Recognition of a YlxR domain by a nanobody

The site considered here, on a YlxR domain-containing protein from Bacillota, poses a mixed chemical problem. Its strands and helices set acidic side chains among hydrophobic ones, while the neighbouring loops carry prolines and basic residues. A binder must cover the nonpolar surface while compensating any polar group that it takes out of water.

The target sequence is: MKKVPLRKCIVTGEQHPKGEMLRVVLTPEDTIEIDPSGRKNGRGAYLYVTEETIEKAQKSRALERALKTKVPVEIYEELKNYVR

The starting binder, a nanobody of 123 residues, is: DVQLVESGGGLVQPGGSLRLSCAASGFTFSDYTMGWFRQAPGKEREFIGAIGGKGRFKFYAVSEWGRFTISRDNSKNTLYLQMNSLRPEDTAVYYCAARRRGRISNVSEFDYWGQGTLVTVSS

Backbone model:
Amino acid sequence: MKKVPLRKCIVTGEQHPKGEMLRVVLTPEDTIEIDPSGRKNGRGAYLYVTEETIEKAQKSRALERALKTKVPVEIYEELKNYVR
Amino acid sequence: DVQLVESGGGLVQPGGSLRLSCAASGFTFSDYTMGWFRQAPGKEREFIGAIGGKGRFKFYAVSEWGRFTISRDNSKNTLYLQMNSLRPEDTAVYYCAARRRGRISNVSEFDYWGQGTLVTVSS
Repeated sequence: MKKVPLRKCIVTGEQHPKGEMLRVVLTPEDTIEIDPSGRKNGRGAYLYVTEETIEKAQKSRALERALKTKVPVEIYEELKNYVR
Repeated sequence: DVQLVESGGGLVQPGGSLRLSCAASGFTFSDYTMGWFRQAPGKEREFIGAIGGKGRFKFYAVSEWGRFTISRDNSKNTLYLQMNSLRPEDTAVYYCAARRRGRISNVSEFDYWGQGTLVTVSS
């Protein structure tokens, strides 16, 4: 079976296979974590990670809107490790 | 003078737990991202995870499967690593590290390192 779950990128609004996306999660403990496994509990947002989408996410505060909380700036530097 | 001093290592049976501590001095602790690394005999130093200066951002290496929890207490200038369900392959010297900003998972991005504390998981 080749059913592949799709998720919408919070920056572009385009849908991609879940496995091509990176999840960022606000955990029940009120921490922000990069969640490559997709298995952490909490409010999640998906990003198709490129240099451009990281920059746009930061300027537009897309992660803050998606997670409904302030987002530490450190996450944007770490996201660069996941650029496709 | 920056100092990072790890403690809490020792001999533990498989399935056991340990909490490592890292006492920090010589810098404003809350301005620094703190990380944990480990090095097993004959292997390169491996990233475990990191926690942002205010403790709100955390990042873990995917291989840990949630057995390890990083925390910090900025009032005590101390970084912690709680390790559960320990296995013989977790045997290594564990290091804490500090940096201001930059990529969290890159060893070369950390400015300051502790001397390490040995954890041995004996089967």

Numbering runs sequentially along each chain and follows no antibody scheme. All structures and binding effects described here are computed, not measured.

At the outset, the binder's second complementarity-determining region (CDR2) meets the target through Arg56, Phe57, Lys58 and Phe59, which lie along the target strand from Asp30 to Ile34 and against the adjacent helix and loop. In CDR3, binder Arg103, Ile104 and Ser105 reach the helical target residues Glu78 and Asn81. Each variant is made from the best design so far and compared with it.

The likely effect of R56H is that predicted binding gets weaker. Binder Arg56 forms a salt bridge with target Asp30 and hydrogen bonds to target Thr69 and the backbone of Asp30 and Lys70. It also rests on target Pro72 and pairs its backbone with that of Ile32. With histidine, no reliable bound arrangement emerges. A shorter, mostly neutral side chain probably cannot span strand and loop as arginine does.

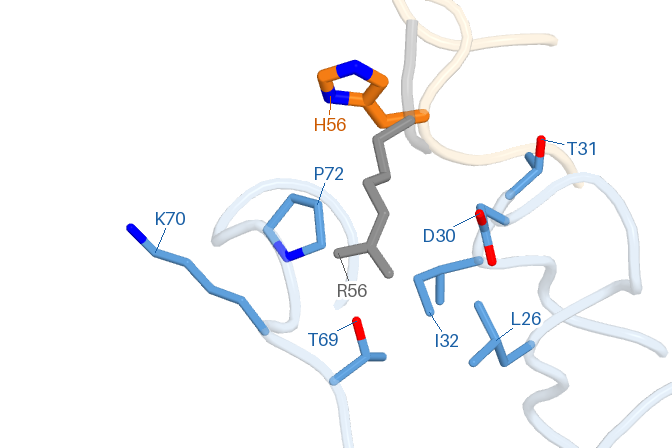
R56H near target Asp30, Thr69 and Lys70, with the old side chain in gray, the new one in orange and target residues in blue. Here and below, any dashes link polar atoms that lie close in one sampled model; a bond that most other predictions lack is treated as absent in the text.

With K58Y in place, the binder is expected to bind the target less well. Binder Lys58 lies against target Thr31 and Glu33 and shares backbone hydrogen bonding with Ile32. The tyrosine variant cannot be placed with confidence, so its contacts are unknown. A flexible, positive side chain plausibly suits this acidic strand better than a neutral ring.

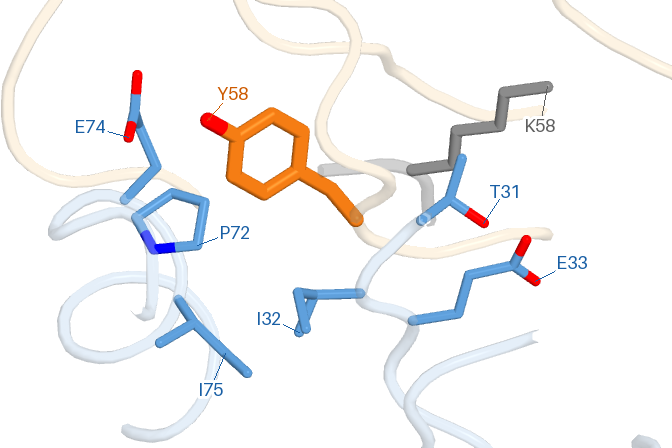
K58Y laid onto the earlier design's pose, beside target Thr31, Ile32 and Glu33.

R56I is a probable impairment to modelled binding, and it leaves the binder's position uncertain. Isoleucine could in principle lie against target Pro72, but its side chain offers neither a charge for Asp30 nor hydrogen bonds for Thr69 and Lys70. Hydrophobic bulk seems a poor substitute for these polar contacts.

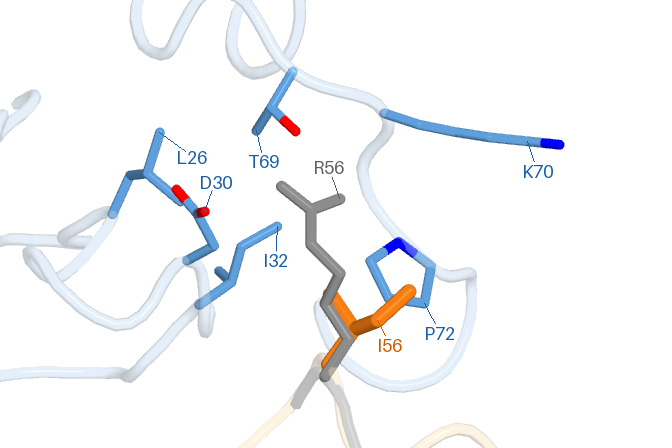
R56I among target Asp30, Ile32, Thr69, Lys70 and Pro72.

Following R56P, predicted affinity decreases relative to the best design so far, and no dependable complex is found. Proline removes the guanidinium group that engages target Asp30. It also lacks a backbone amide hydrogen and restricts the chain, which may disturb the pairing with target Ile32.

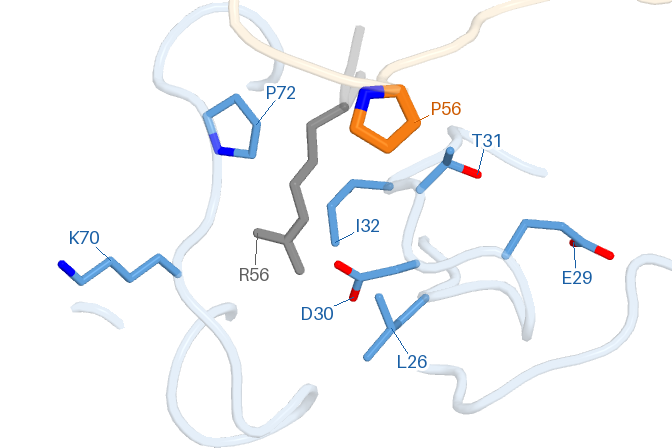
R56P superimposed on the earlier design's pose, near target Asp30, Ile32 and Lys70.

Think of R103A as a predicted downgrade to binding. Binder Arg103, in CDR3, leans on target Asn81, and the alanine variant has no well-defined placement. The loss of that contact may matter, as may the loss of positive charge near an acidic helix, but the two cannot be separated here. The starting design remains the best design so far.

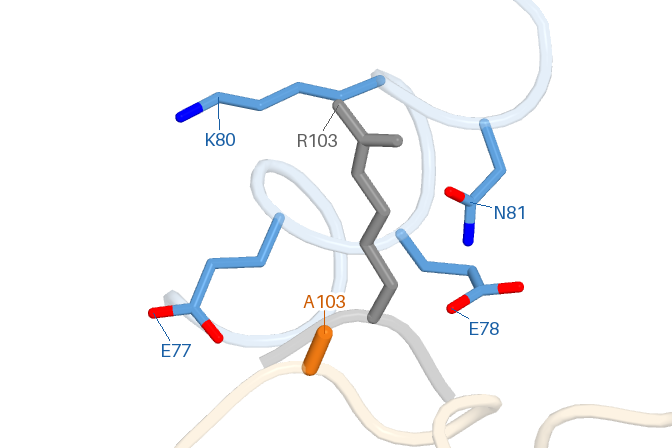
R103A beside target Glu77, Glu78, Lys80 and Asn81.

The likely effect of R101S is that predicted binding gets much stronger. Binder Arg101, in CDR3, only grazes target Val73, and the serine makes no lasting contact. The differences appear elsewhere. Binder Lys58 gains a salt bridge with target Glu33 and backbone pairing with Ile34, and binder Arg56 settles against target Ile32, while binder Ile104 gives up its hydrogen bond and packing with target Glu78. Removing a long, poorly engaged side chain may let CDR2 sit more closely along the strand. R101S is carried forward.

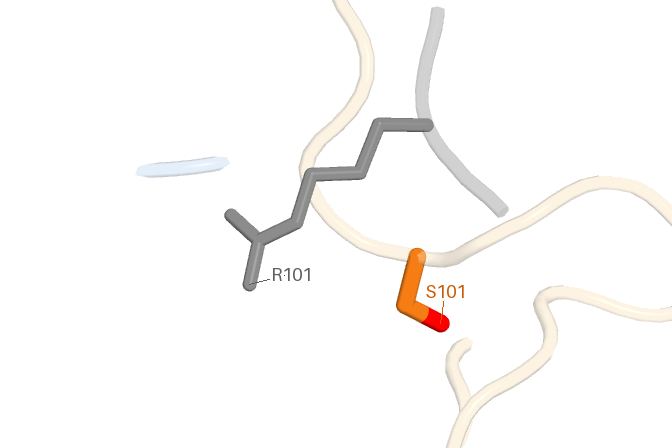
R101S with the old binder laid onto the new pose and no target residue close enough to be drawn.

With N106D in place, the binder is expected to bind far worse. Binder Asn106, in CDR3, has no steady partner on the target, and the aspartate merely brushes target Asn81. Yet binder Lys58 loses its salt bridge with target Glu33, and the framework residue Tyr60 loses the backbone hydrogen bonds that link it to target Ile34 and Tyr82 in the best design so far. Added negative charge near an acidic surface might shift the binder, although the local contacts do not explain so large an effect.

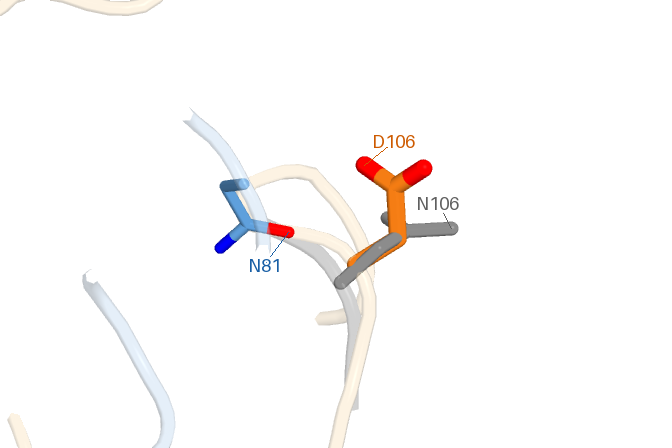
N106D next to target Asn81.

K58W is a probable impairment to modelled binding, and a large one. Binder Lys58 now pairs with the backbone of target Ile32 and Ile34, lies against Thr31 and Glu33, and forms the salt bridge with Glu33. Tryptophan yields no trustworthy complex. Its indole cannot supply the charge and may be awkward to accommodate along the strand.

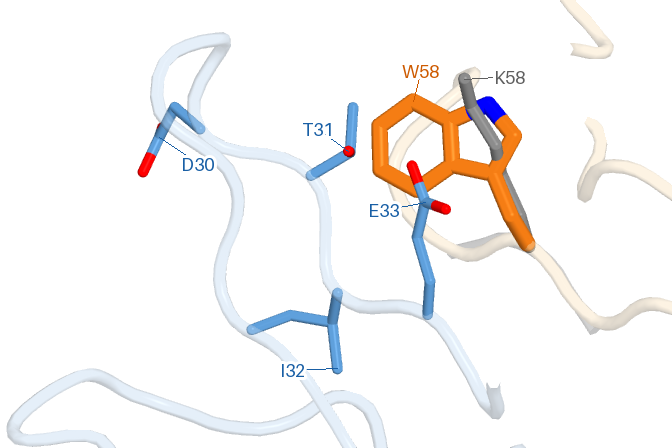
K58W laid onto the earlier design's pose, alongside target Asp30, Thr31, Ile32 and Glu33.

Following K58G, predicted affinity decreases sharply, and the binder finds no settled position. Glycine keeps the backbone groups needed for pairing, but it loosens the chain and offers no side chain to target Thr31 or Glu33. Since tyrosine, tryptophan and glycine all fare worse, excess bulk cannot be the whole explanation. The loss of lysine's long, positive side chain is the likelier common cause.

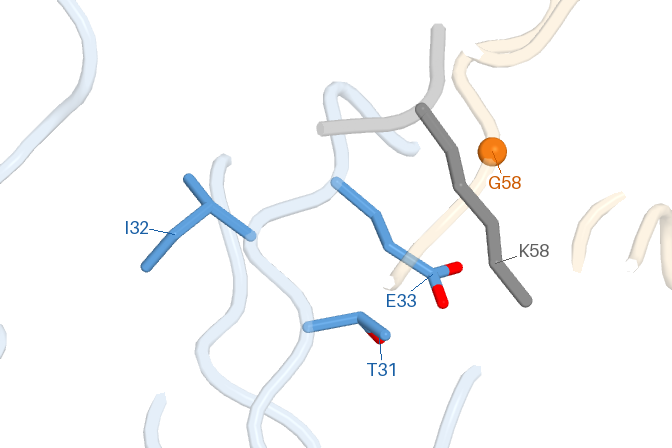
K58G overlaid on the earlier design's pose, with target Thr31, Ile32 and Glu33.

Think of R56P, now made in the design carrying Ser101, as a severe downgrade to predicted binding. The arginine's links to target Asp30, Thr69 and Lys70 are removed, and again no credible bound structure results. The additional strand contacts of binder Lys58 apparently do not make up for a proline here.

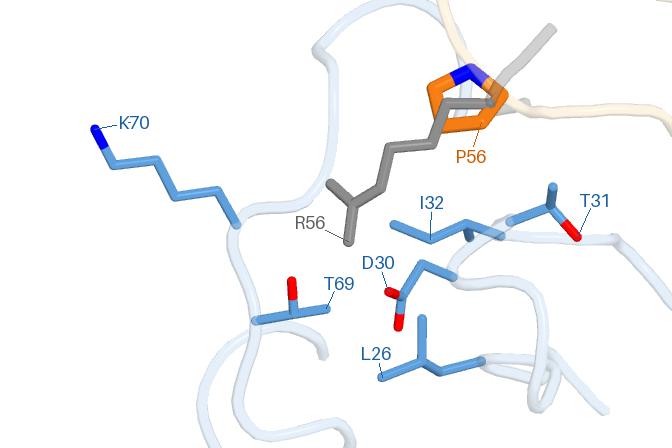
R56P among target Asp30, Ile32, Thr69 and Lys70.

The likely effect of R99Y is that predicted binding gets much weaker. Binder Arg99, in CDR3, forms a salt bridge with Glu78 on the target helix, whereas the tyrosine variant cannot be positioned reliably. Tyrosine can donate a hydrogen bond but cannot balance a carboxylate's charge, which suggests that the ion pair matters.

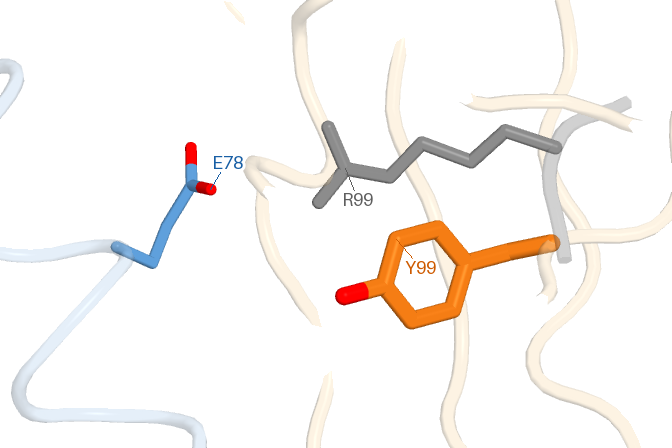
R99Y beside target Glu78.

With I104G in place, the binder is expected to bind the target better. In the best design so far, binder Ile104 of CDR3 rests against target Glu77, and the glycine that replaces it makes no persistent contact. The contacts alone do not account for the gain. A hydrophobic side chain may earn little beside a glutamate, and glycine may let the loop relax. I104G is carried forward together with R101S.

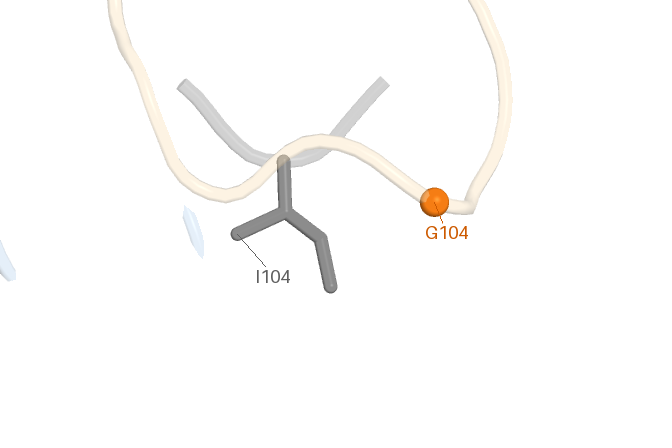
I104G with the old binder laid onto the new pose and no target residue near enough to be shown.

R56T is a probable impairment to modelled binding, by a wide margin. Binder Thr56 keeps the backbone pairing with target Ile32 but loses the salt bridge to Asp30 and the hydrogen bonds to Asp30, Thr69 and Lys70. Its neighbours also slip, with Phe57 leaving target Pro72 and Lys58 leaving target Thr31. Binder Val62 gains contact with target Pro36, and binder Ser105 a backbone hydrogen bond with target Asn81, but these evidently fall short of compensating. Backbone pairing alone appears insufficient at this position.

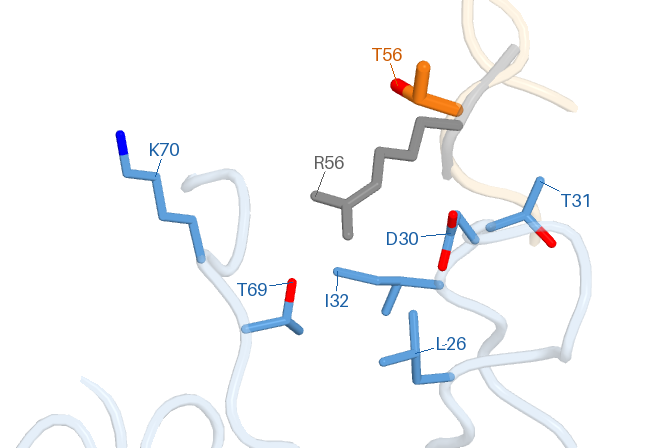
R56T near target Asp30, Thr31, Ile32, Thr69 and Lys70.

Following F57Y, predicted affinity decreases steeply. Binder Phe57, in CDR2, nestles between strand and helix, against target Ile34, Pro72, Glu74, Ile75 and Glu78. Tyrosine adds only a hydroxyl group, yet the variant has no convincing binding mode. The pocket may lack the room for that group, or a partner to repay its removal from water.

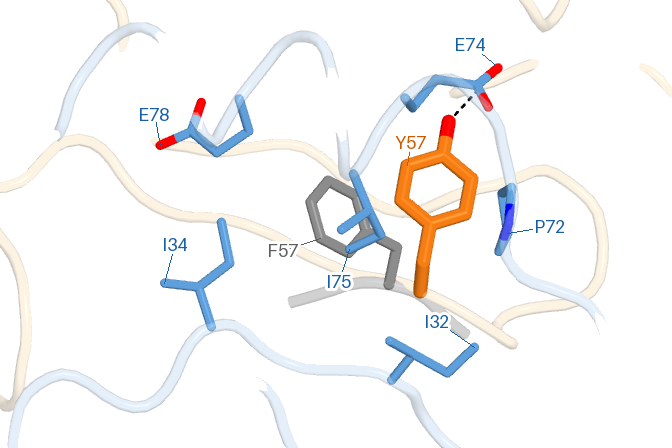
F57Y among target Ile34, Pro72, Glu74, Ile75 and Glu78.

Think of R56Y as a major downgrade to predicted binding. Like threonine, tyrosine retains only the backbone pairing with target Ile32. Binder Phe57 loses contact with target Ile34 and Glu78, and binder Lys58 with target Thr31, although binder Ser105 gains a hydrogen bond to target Glu78. A large side chain thus fares poorly just as a small one does, suggesting that arginine's polar contacts also help to seat its neighbours.

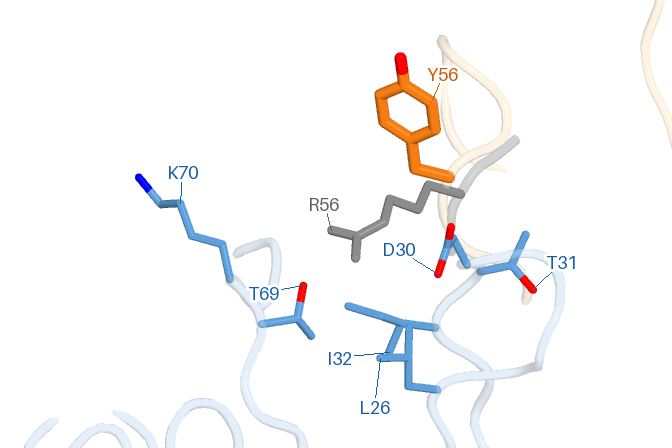
R56Y beside target Leu26, Asp30, Ile32, Thr69 and Lys70.

The likely effect of R56S is that predicted binding gets much weaker, and the geometry of the complex becomes uncertain. Serine can form hydrogen bonds, but it is uncharged and probably too short to join target Asp30 to Thr69 and Lys70. Every replacement tried for binder Arg56 lacks its combination of reach and charge.

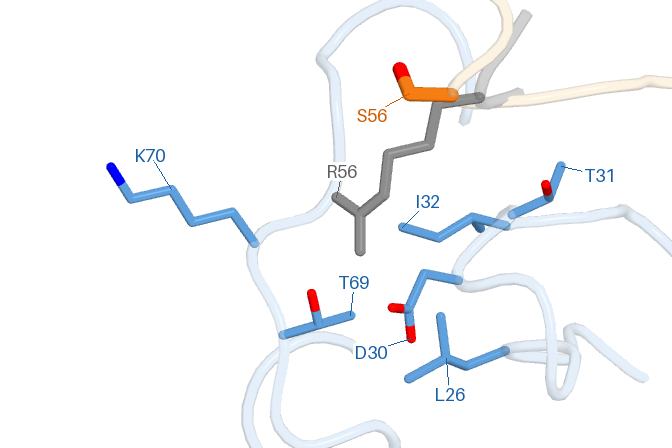
R56S with target Asp30, Thr69 and Lys70.

With F57W in place, the binder is expected to bind far less well. Tryptophan preserves aromatic character, but no secure fit to the target emerges. Its larger ring system probably overfills the space that phenylalanine occupies among target Ile34, Pro72 and Ile75, a reading consistent with the tyrosine variant.

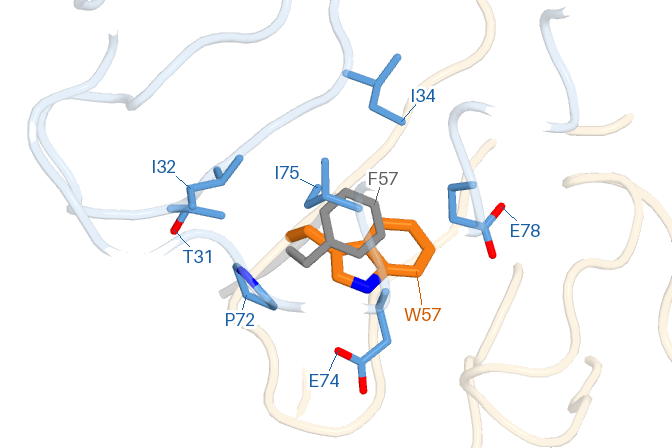
F57W near target Ile32, Ile34, Pro72 and Ile75.

F57K is a probable and severe impairment to modelled binding. Although target Glu74 and Glu78 border the phenyl ring and might seem to invite a cation, the lysine variant gives no reliable complex. Taken together, the changes at binder position 57 suggest that this pocket selects for the shape and nonpolar surface of a phenyl ring, despite the charges around it.

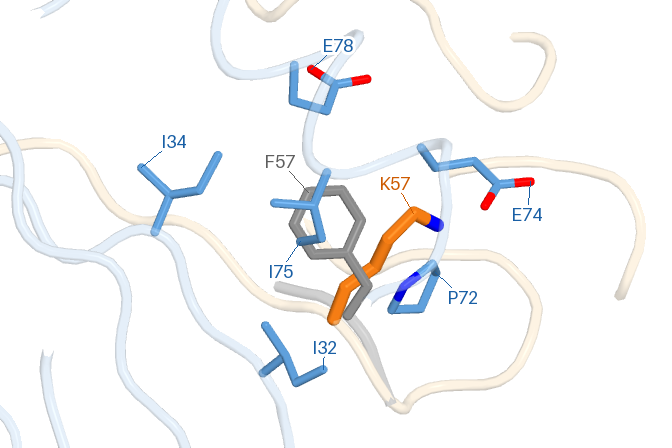
F57K among target Ile34, Glu74, Ile75 and Glu78.

The best design overall is R101S+I104G, which has a confidently modelled interface and is predicted to bind far better than the starting nanobody.

Its sequence is: DVQLVESGGGLVQPGGSLRLSCAASGFTFSDYTMGWFRQAPGKEREFIGAIGGKGRFKFYAVSEWGRFTISRDNSKNTLYLQMNSLRPEDTAVYYCAARRSGRGSNVSEFDYWGQGTLVTVSS

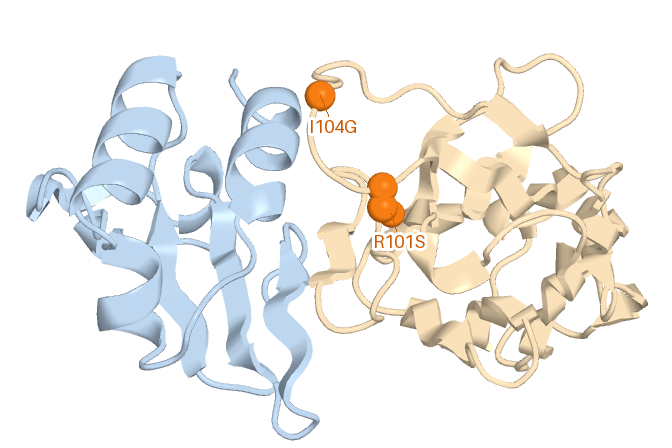
The whole final complex, with the target in pale blue, the binder in pale orange and the side chains that differ from the start as orange spheres.

For this target, the predictions favor a binder that pairs its backbone with target Ile32 and Ile34 and anchors itself through CDR2. Binder position 56 is best served by arginine, which links target Asp30 to Thr69 and Lys70. Position 57 favors phenylalanine in the pocket between strand and helix, and position 58 favors lysine facing target Glu33. In CDR3, Arg99 supplies a positive partner for target Glu78. Other binder residues extend the interface, although no variant tests them: Phe59 lies against target Ile34 and Glu78, while the framework residues Tyr60, Val62, Trp65 and Phe68 together reach target Ile34, Arg39, Lys40 and Tyr82.

The predictions also favor small side chains at binder positions 101 and 104, where the larger originals seem to contribute little. That preference does not extend to Arg103, at least in the starting design. They weigh against aspartate at position 106, against a larger or more polar side chain at 57, and against giving up the positive charge at 56, 58 or 99, each of which meets a particular carboxylate on the target.